# Designing a Minibinder Against an RNA Polymerase Sigma-70 Region 4 Domain Protein

The target is an RNA polymerase sigma-70 region 4 domain-containing protein from Eubacteriales.

Target sequence: MSNTLNRIRKYRELLADINEIDIRIQELEEDILGISGQGMEERTGKTYKITSSVEQQAEKLIEKKEQLYREQIIKKRELKRIENAITILTEEERDIMQIVHIEHRKYYVVQEKLKLSYQRVKQLEKQAAKKMEKYIY

Starting design, an 87-residue minibinder: SDKILRDLMDEFFDSLDKALDSFAEEWKASGHDIEVLLKYLKIQKRLYDEFIESLKENGISEEQIESASRFALSMIVSDVASVISSQ

Backbone model:
């Protein structure tokens, strides 16, 4: 299977990963908010060590959030590359990519939809993958 | 029930697709030797017979078996004809 097709087959996984990162970012934002509510106990004359510990904790959470954003940007770019590459395909070529490679259905499903032989579907698949190759870099 | 039929269909056509890939390759390599065609017709008949038996064993309705049978046979004939005429 071509490298282009292998990357297209990961489309749903990419979308799920992006959504998972959103959830993790939301959890971190709630954690950061919880820290801001902590930092007032022992107001009088206690130790700046407690304040410094809270600051270090907040810094670590903020760094983690930035790391998650960077990871997500990479995945969003890949998703957009796949989506853009699909736009240049014919309707038949799009159906093949959608049904066989994005939805992970067997070829007989798209053969029935398009009224095409297995060999013709494979030929169109190969042509489509070659066209998309330029945009999935 | 619909899931069982889909799973059996997916398994059958996955096997058929692999046989078709092999048939197309061997047909071309042999210079269109009729013995290659006969070999693969036997393989496809065996896969078809096993498929129909699996539908019966899993309690698929007679109506659905008839529909799946007609679909499978039509696909086999069409796909074999495509290989023969493609070179």
């Amino acid at each position: 299977m071509s490298n282009t097709l292998n990357r297209i087959r990961k489309y749903r996984e990419l979308l799920a990963d992006i959504n998972e990162i959103d959830i993790r970012i939301q959890e971190l934002e709630e954690d950061i908010l919880g820290i801001s509510g902590q930092g007032m106990e022992e107001r009088t004359g206690k130790t700046y060590k407690i304040t410094s510990s809270v600051e270090q904790q907040a810094e670590k959470l903020i760094e983690k959030k930035e790391q998650l954003y960077r990871e997500q940007i990479i995945k969003k770019r890949e998703l957009k590359r796949i989506e853009n590459a699909i736009t240049i395909l014919t309707e038949e070529e799009r159906d093949i990519m959608q049904i066989v490679h994005i939805e992970h259905r067997k070829y007989y499903v798209v053969q029935e939809k398009l009224k095409l032989s297995y060999q013709r579907v494979k030929q169109l698949e190969k042509q489509a993958a070659k066209k998309m190759e330029k945009y999935i870099y | 029930s619909d899931k069982i039929l889909r799973d059996l269909m997916d398994e059958f056509f996955d096997s058929l697709d692999k046989a078709l890939d092999s048939f197309a390759e061997e047909w071309k390599a042999s210079g269109h030797d009729i013995e290659v065609l006969l070999k693969y017709l036997k393989i496809q008949k065996r896969l078809y017979d096993e498929f129909i038996e699996s539908l019966k064993e899993n309690g698929i309705s007679e109506e659905q078996i008839e529909s799946a049978s007609r679909f499978a046979l039509s696909m086999i004939v069409s796909d074999v004809a495509s290989v023969i005429s493609s070179q």

Every structure and every change in binding described here is computed by a model that scores predicted interfaces; none of it is measured.

## Helix 3 beside Ser117 and Gln119

State whether S82G, in the binder's helix 3, is favourable or unfavourable for binding.

Result: Neither; predicted binding looks neutral, and the starting design remains the best design so far. Ser82 hydrogen-bonds to the target's Ser117 and Gln119. Gly82 has no side chain to do this and only grazes them. The lost hydrogen bonds probably contribute little here.

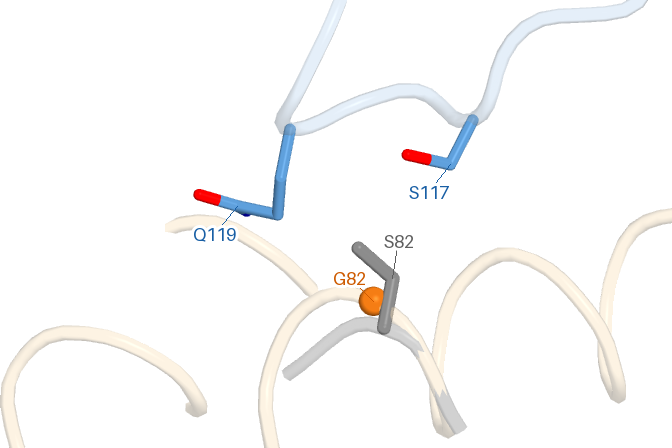
Close-up of S82G with the old side chain in gray, the new one in orange and the target's Ser117 and Gln119 in blue. Each close-up shows one of several predicted models, with close polar atoms joined by dashes; the text goes by what most predictions agree on, which may be fewer bonds.

## Helices 1 and 3 around Tyr108 and Tyr118

Is the F13L, D79E mutant an improvement over the best design so far?

Result: No, it's a large step backward in predicted binding, and it is dropped. In helix 1, Phe13 lies against the target's Tyr108. In helix 3, Asp79 hydrogen-bonds to the target's Gln111 and to the backbone of its Tyr118. The mutant's complex is not predicted reliably, so its new contacts can't be read. Leucine loses an aromatic ring and glutamate is longer than aspartate; either could be to blame.

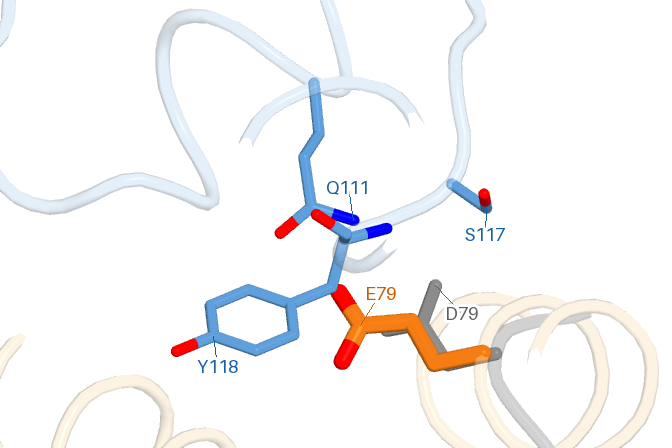
Close-up of D79E, laid onto the earlier design's pose, with the target's Gln111, Ser117 and Tyr118.

Hey, D10Y with S86F: good idea or bad idea for binding?

Result: Bad idea; predicted binding drops far, and the best design so far stays put. Asp10, in helix 1, rests on the target's Lys106 and hydrogen-bonds to its Tyr108. Ser86, in the loop after helix 3, only brushes Gln119. The model finds no trustworthy pose for the mutant. Tyrosine gives up a negative charge beside a lysine, a likely cost, though S86F could share the blame.

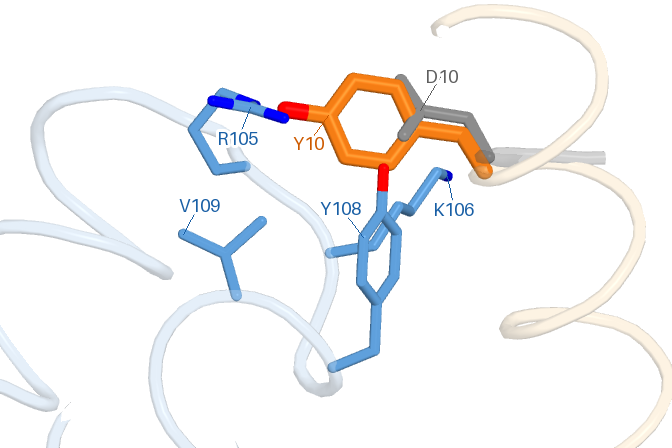
Close-up of D10Y, laid onto the earlier design's pose, with the target's Arg105, Lys106, Tyr108 and Val109.

## Helix 2 and the far end of helix 3

Could you give a verdict on E35R with S82G: a help, a hindrance, or neither?

Result: A help; predicted binding is better, and this mutant becomes the best design so far. Residue 35, in helix 2, has no lasting contact with the target as either glutamate or arginine. Gly82 again loses the hydrogen bonds to the target's Ser117 and Gln119. Since S82G alone is neutral, E35R seems to matter, alone or in combination, but the contacts don't show how.

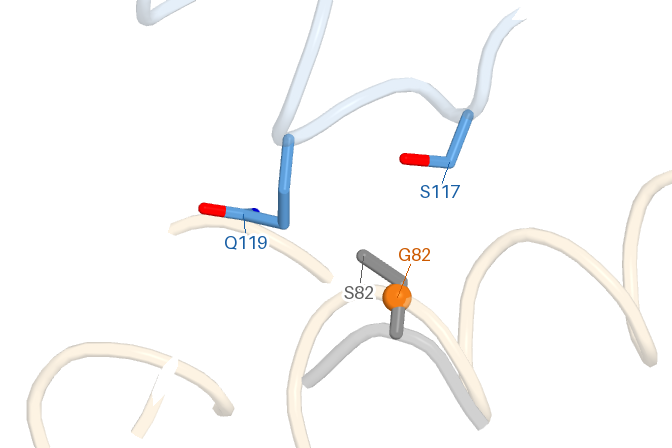
Close-up of S82G with the target's Ser117 and Gln119.

Any binding penalty from A24G with D79K?

Result: Yes, a large predicted penalty, so neither substitution is kept. Ala24, in helix 1, has only a marginal contact with the target's Gln119. Asp79 holds its hydrogen bonds to Gln111 and the Tyr118 backbone. The mutant's interface can't be modelled with confidence. Lysine is longer than aspartate and reverses its charge, so it probably fits poorly, but the pair doesn't isolate it.

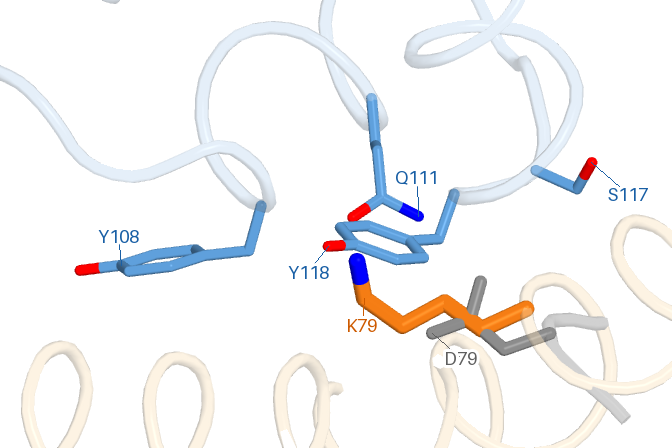
Close-up of D79K, laid onto the earlier design's pose, with the target's Tyr108, Gln111, Ser117 and Tyr118.

## Helix 1 from Arg105 to Tyr118

State whether R6G with D17E is favourable or unfavourable for binding.

Result: Unfavourable, by a large predicted margin; the best design so far is unchanged. Arg6 lies against the target's Arg105 despite their like charges, and Asp17 sits against its Tyr118. No dependable pose emerges for the mutant. Glycine removes the whole side chain at position 6 and may also loosen the helix, while glutamate is one carbon longer at position 17. The result can't separate them.

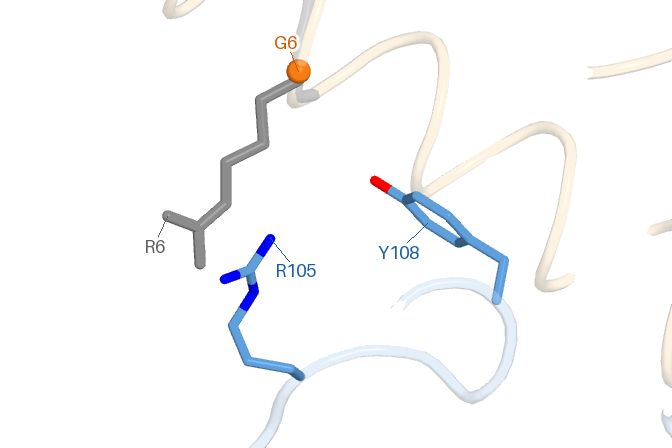
Close-up of R6G, laid onto the earlier design's pose, with the target's Arg105 and Tyr108.

Is the L20Q, D21I mutant an improvement over the best design so far?

Result: No, predicted binding falls sharply, and the mutant is set aside. Both residues meet the target's Tyr118: Leu20 through greasy contact, Asp21 through contact and a hydrogen bond. The substitutions swap the characters of these neighbours, making position 20 polar and position 21 greasy. That probably suits Tyr118 less well, though the new interface is too uncertain to inspect.

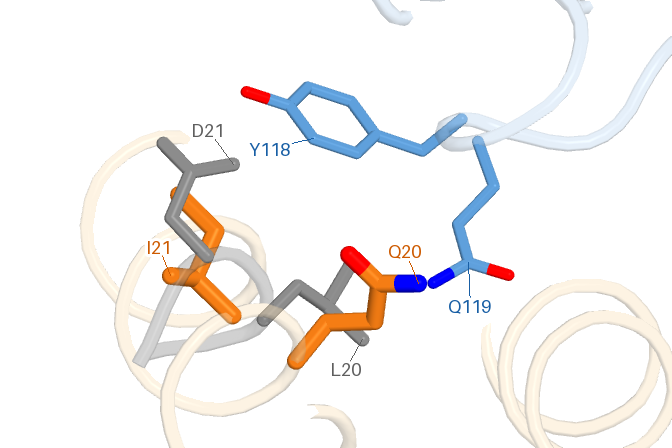
Close-up of L20Q and D21I with the target's Tyr118 and Gln119.

## Helix 3 facing the Lys115 to Ser117 loop

Hey, S78Q: good idea or bad idea for binding?

Result: Neither, really; predicted binding holds steady, and Ser78 stays. Ser78, in helix 3, scarcely meets the target's Ser117. Gln78 reaches further, lying against Ser117 and hydrogen-bonding to the backbone of Leu116. These extra contacts bring no predicted gain, perhaps because an uncharged side chain at this rim adds little overall.

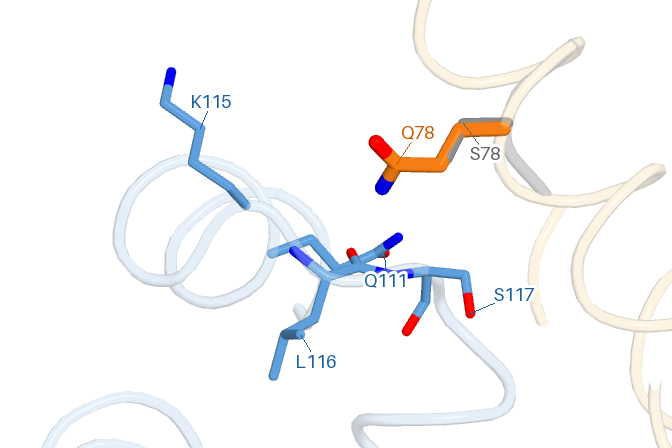
Close-up of S78Q with the target's Gln111, Lys115, Leu116 and Ser117.

## Helix 1 at Lys106 and Tyr118

Could you give a verdict on D10E with L20K: a help, a hindrance, or neither?

Result: A hindrance, and a large one by prediction; the best design so far stands. Asp10 touches the target's Lys106 and hydrogen-bonds to its Tyr108, while Leu20 packs against Tyr118. The mutant has no reliable modelled pose. Glutamate keeps the negative charge but is longer; lysine puts a charge where a greasy side chain sits. The second change looks the harsher, but that is only an inference from a pair.

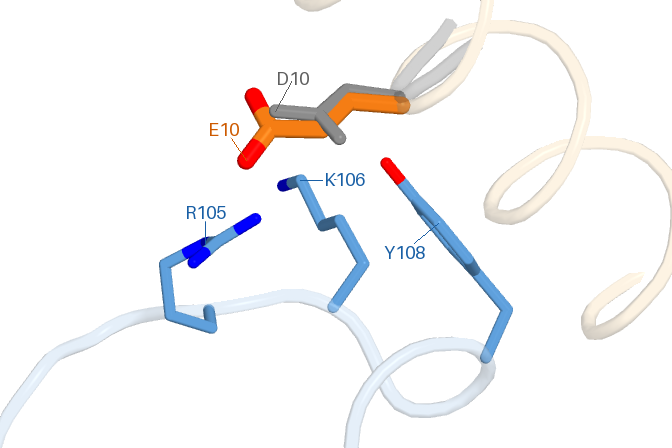
Close-up of D10E, laid onto the earlier design's pose, with the target's Arg105, Lys106 and Tyr108.

## Helix 3 at Gln111 and Glu112

Any binding penalty from D79I?

Result: Yes, a large predicted penalty, and the substitution is rejected. Here position 79 changes alone. Asp79 hydrogen-bonds to the target's Gln111 and to the backbone of Tyr118; isoleucine's side chain can't form hydrogen bonds. Losing them is the likely reason, although the mutant's pose is too uncertain to show what replaces them.

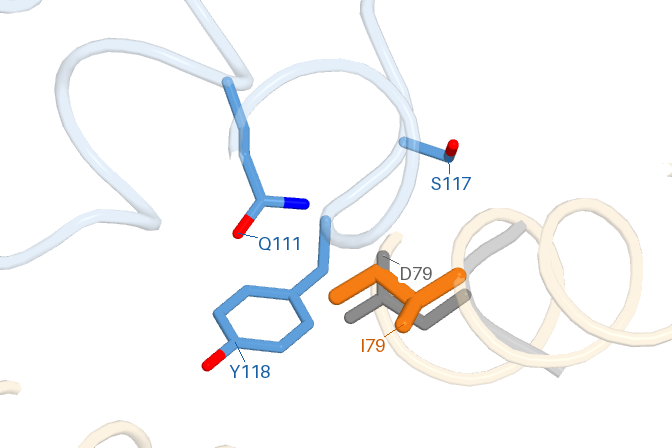
Close-up of D79I, laid onto the earlier design's pose, with the target's Gln111, Ser117 and Tyr118.

State whether S78R is favourable or unfavourable for binding.

Result: Favourable; predicted binding improves, and the mutant becomes the best design so far. Where Ser78 hardly touches the target, Arg78 forms a salt bridge with Glu112, hydrogen-bonds to the backbone of Gln111 and lies along Lys115, Leu116 and Ser117. Nearby, the binder's Met75 shifts from Tyr108 towards Glu112. The charge pairing with Glu112 probably outweighs the like charge of Lys115, and glutamine has no charge to offer.

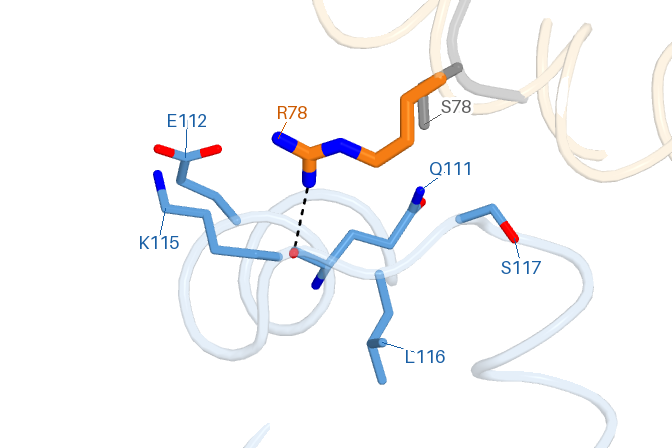
Close-up of S78R with the target's Gln111, Glu112, Lys115, Leu116 and Ser117.

Is the S67A, S74R mutant an improvement over the best design so far?

Result: No, it's on par by prediction, so neither substitution is carried forward. Both serines are in helix 3 without steady target contact. Ala67 still has none, while Arg74 gains a salt bridge with the target's Glu112, again near the like-charged Lys115. Arg78 already pairs with Glu112, so a second arginine may be largely redundant.

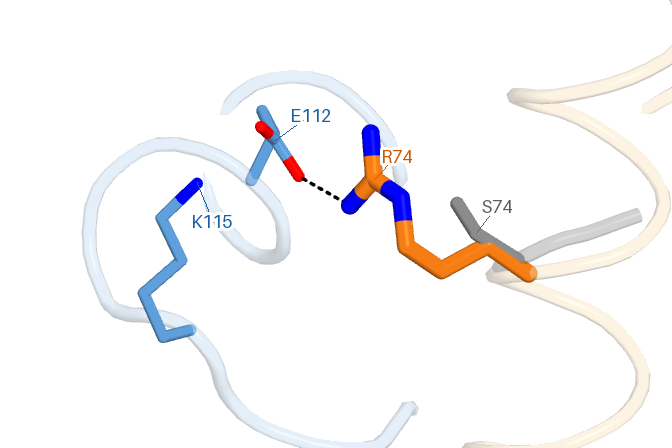
Close-up of S74R with the target's Glu112 and Lys115.

## Helix 1 against the two tyrosines

Hey, M9N with D21L: good idea or bad idea for binding?

Result: Bad idea; predicted binding drops far, and the best design so far holds. Met9 packs against the target's Tyr108, but Asn9 merely skims it. Asp21 contacts Tyr118 and hydrogen-bonds to it, whereas Leu21 has no steady contact. Smaller, polar asparagine probably covers Tyr108 poorly, and leucine can't replace the hydrogen bond. Their separate costs remain unknown.

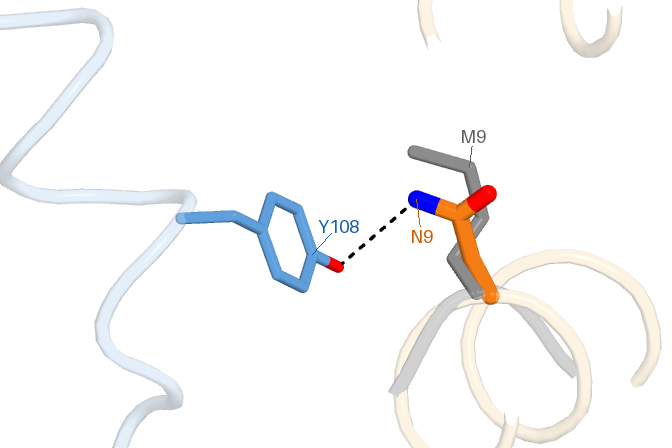
Close-up of M9N with the target's Tyr108.

## Helix 3, inside and outside the contact

Could you give a verdict on D79N: a help, a hindrance, or neither?

Result: Neither, really; predicted binding is level, and Asp79 is retained. Asn79 keeps the hydrogen bonds to the target's Gln111 and the Tyr118 backbone, as well as the contact with Tyr118. Asparagine is nearly the same size as aspartate but uncharged, so size and hydrogen bonding seem to matter more here than negative charge.

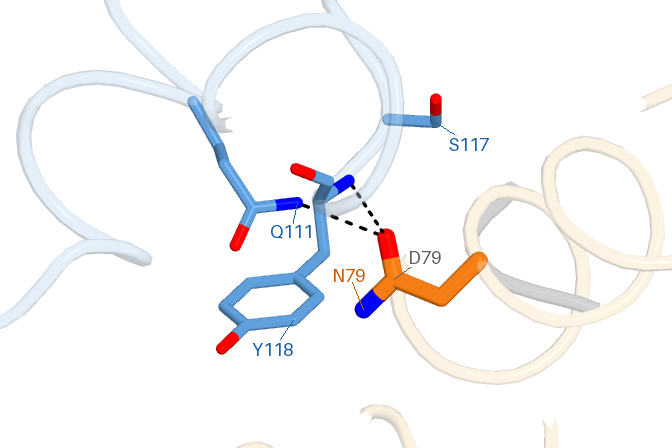
Close-up of D79N with the target's Gln111, Ser117 and Tyr118.

Any binding penalty from K3E with S74R?

Result: None, and no bonus either; predicted binding is about the same, and the best design so far is kept. Residue 3, in helix 1, has no steady target contact before or after. Arg74 again forms a salt bridge with the target's Glu112 close to Lys115. As before, Arg78 may already supply most of what Glu112 can offer.

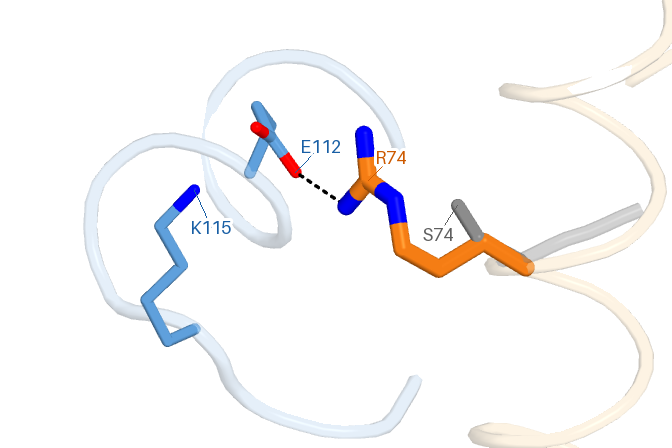
Close-up of S74R with the target's Glu112 and Lys115.

State whether S69A is favourable or unfavourable for binding.

Result: Neither; it looks neutral by prediction, and Ser69 stays. This helix 3 residue has no steady contact with the target as serine or alanine, which fits the lack of effect.

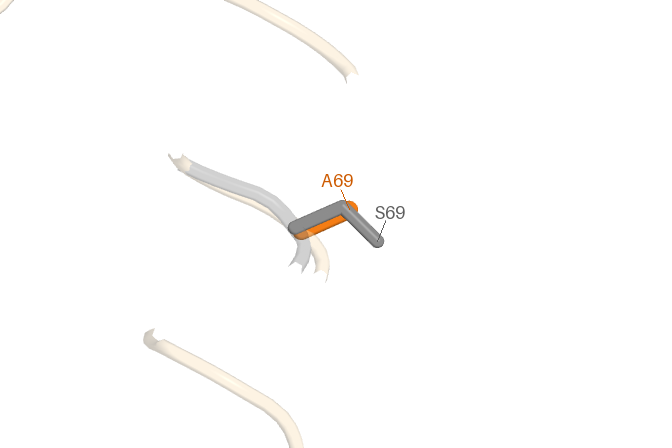
Close-up of S69A, with no target residue close enough to be drawn.

## The finished interface

The overall best is the starting design carrying E35R, S82G and S78R. Its predicted binding is far better than the start's, and its modelled interface is confident.

Final design: SDKILRDLMDEFFDSLDKALDSFAEEWKASGHDIRVLLKYLKIQKRLYDEFIESLKENGISEEQIESASRFALSMIVRDVAGVISSQ

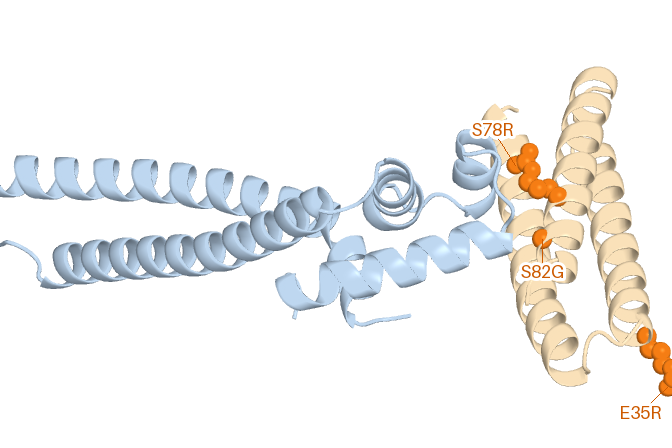
The whole final complex, with the target in pale blue, the binder in pale orange and the side chains that differ from the start as orange spheres.

## What this target wants from a binder

The predictions favor a greasy, partly aromatic face on helix 1, with Met9 and Phe13 against the target's Tyr108 and Leu20 against Tyr118. Acidic residues belong among them: Asp10 by Lys106 and Tyr108, and Asp17 and Asp21 by Tyr118. Every substitution tried at these positions, and at Arg6, falls in a much weaker mutant, but always in a pair, so the individual costs stay uncertain.

On helix 3, position 79 needs a short side chain that can hydrogen-bond. Aspartate and asparagine serve equally well; isoleucine alone is predicted to be very costly, and glutamate and lysine appear only in failing pairs. Position 78 favors arginine, which reaches Glu112, while glutamine matches serine. A further arginine at 74 adds no predicted benefit. Glycine is tolerated at 82, and E35R seems helpful for reasons the contacts don't reveal.

Above all, avoid disturbing the surfaces that meet Tyr108 and Tyr118, and don't count new contacts as gains in themselves: several here leave predicted binding unchanged.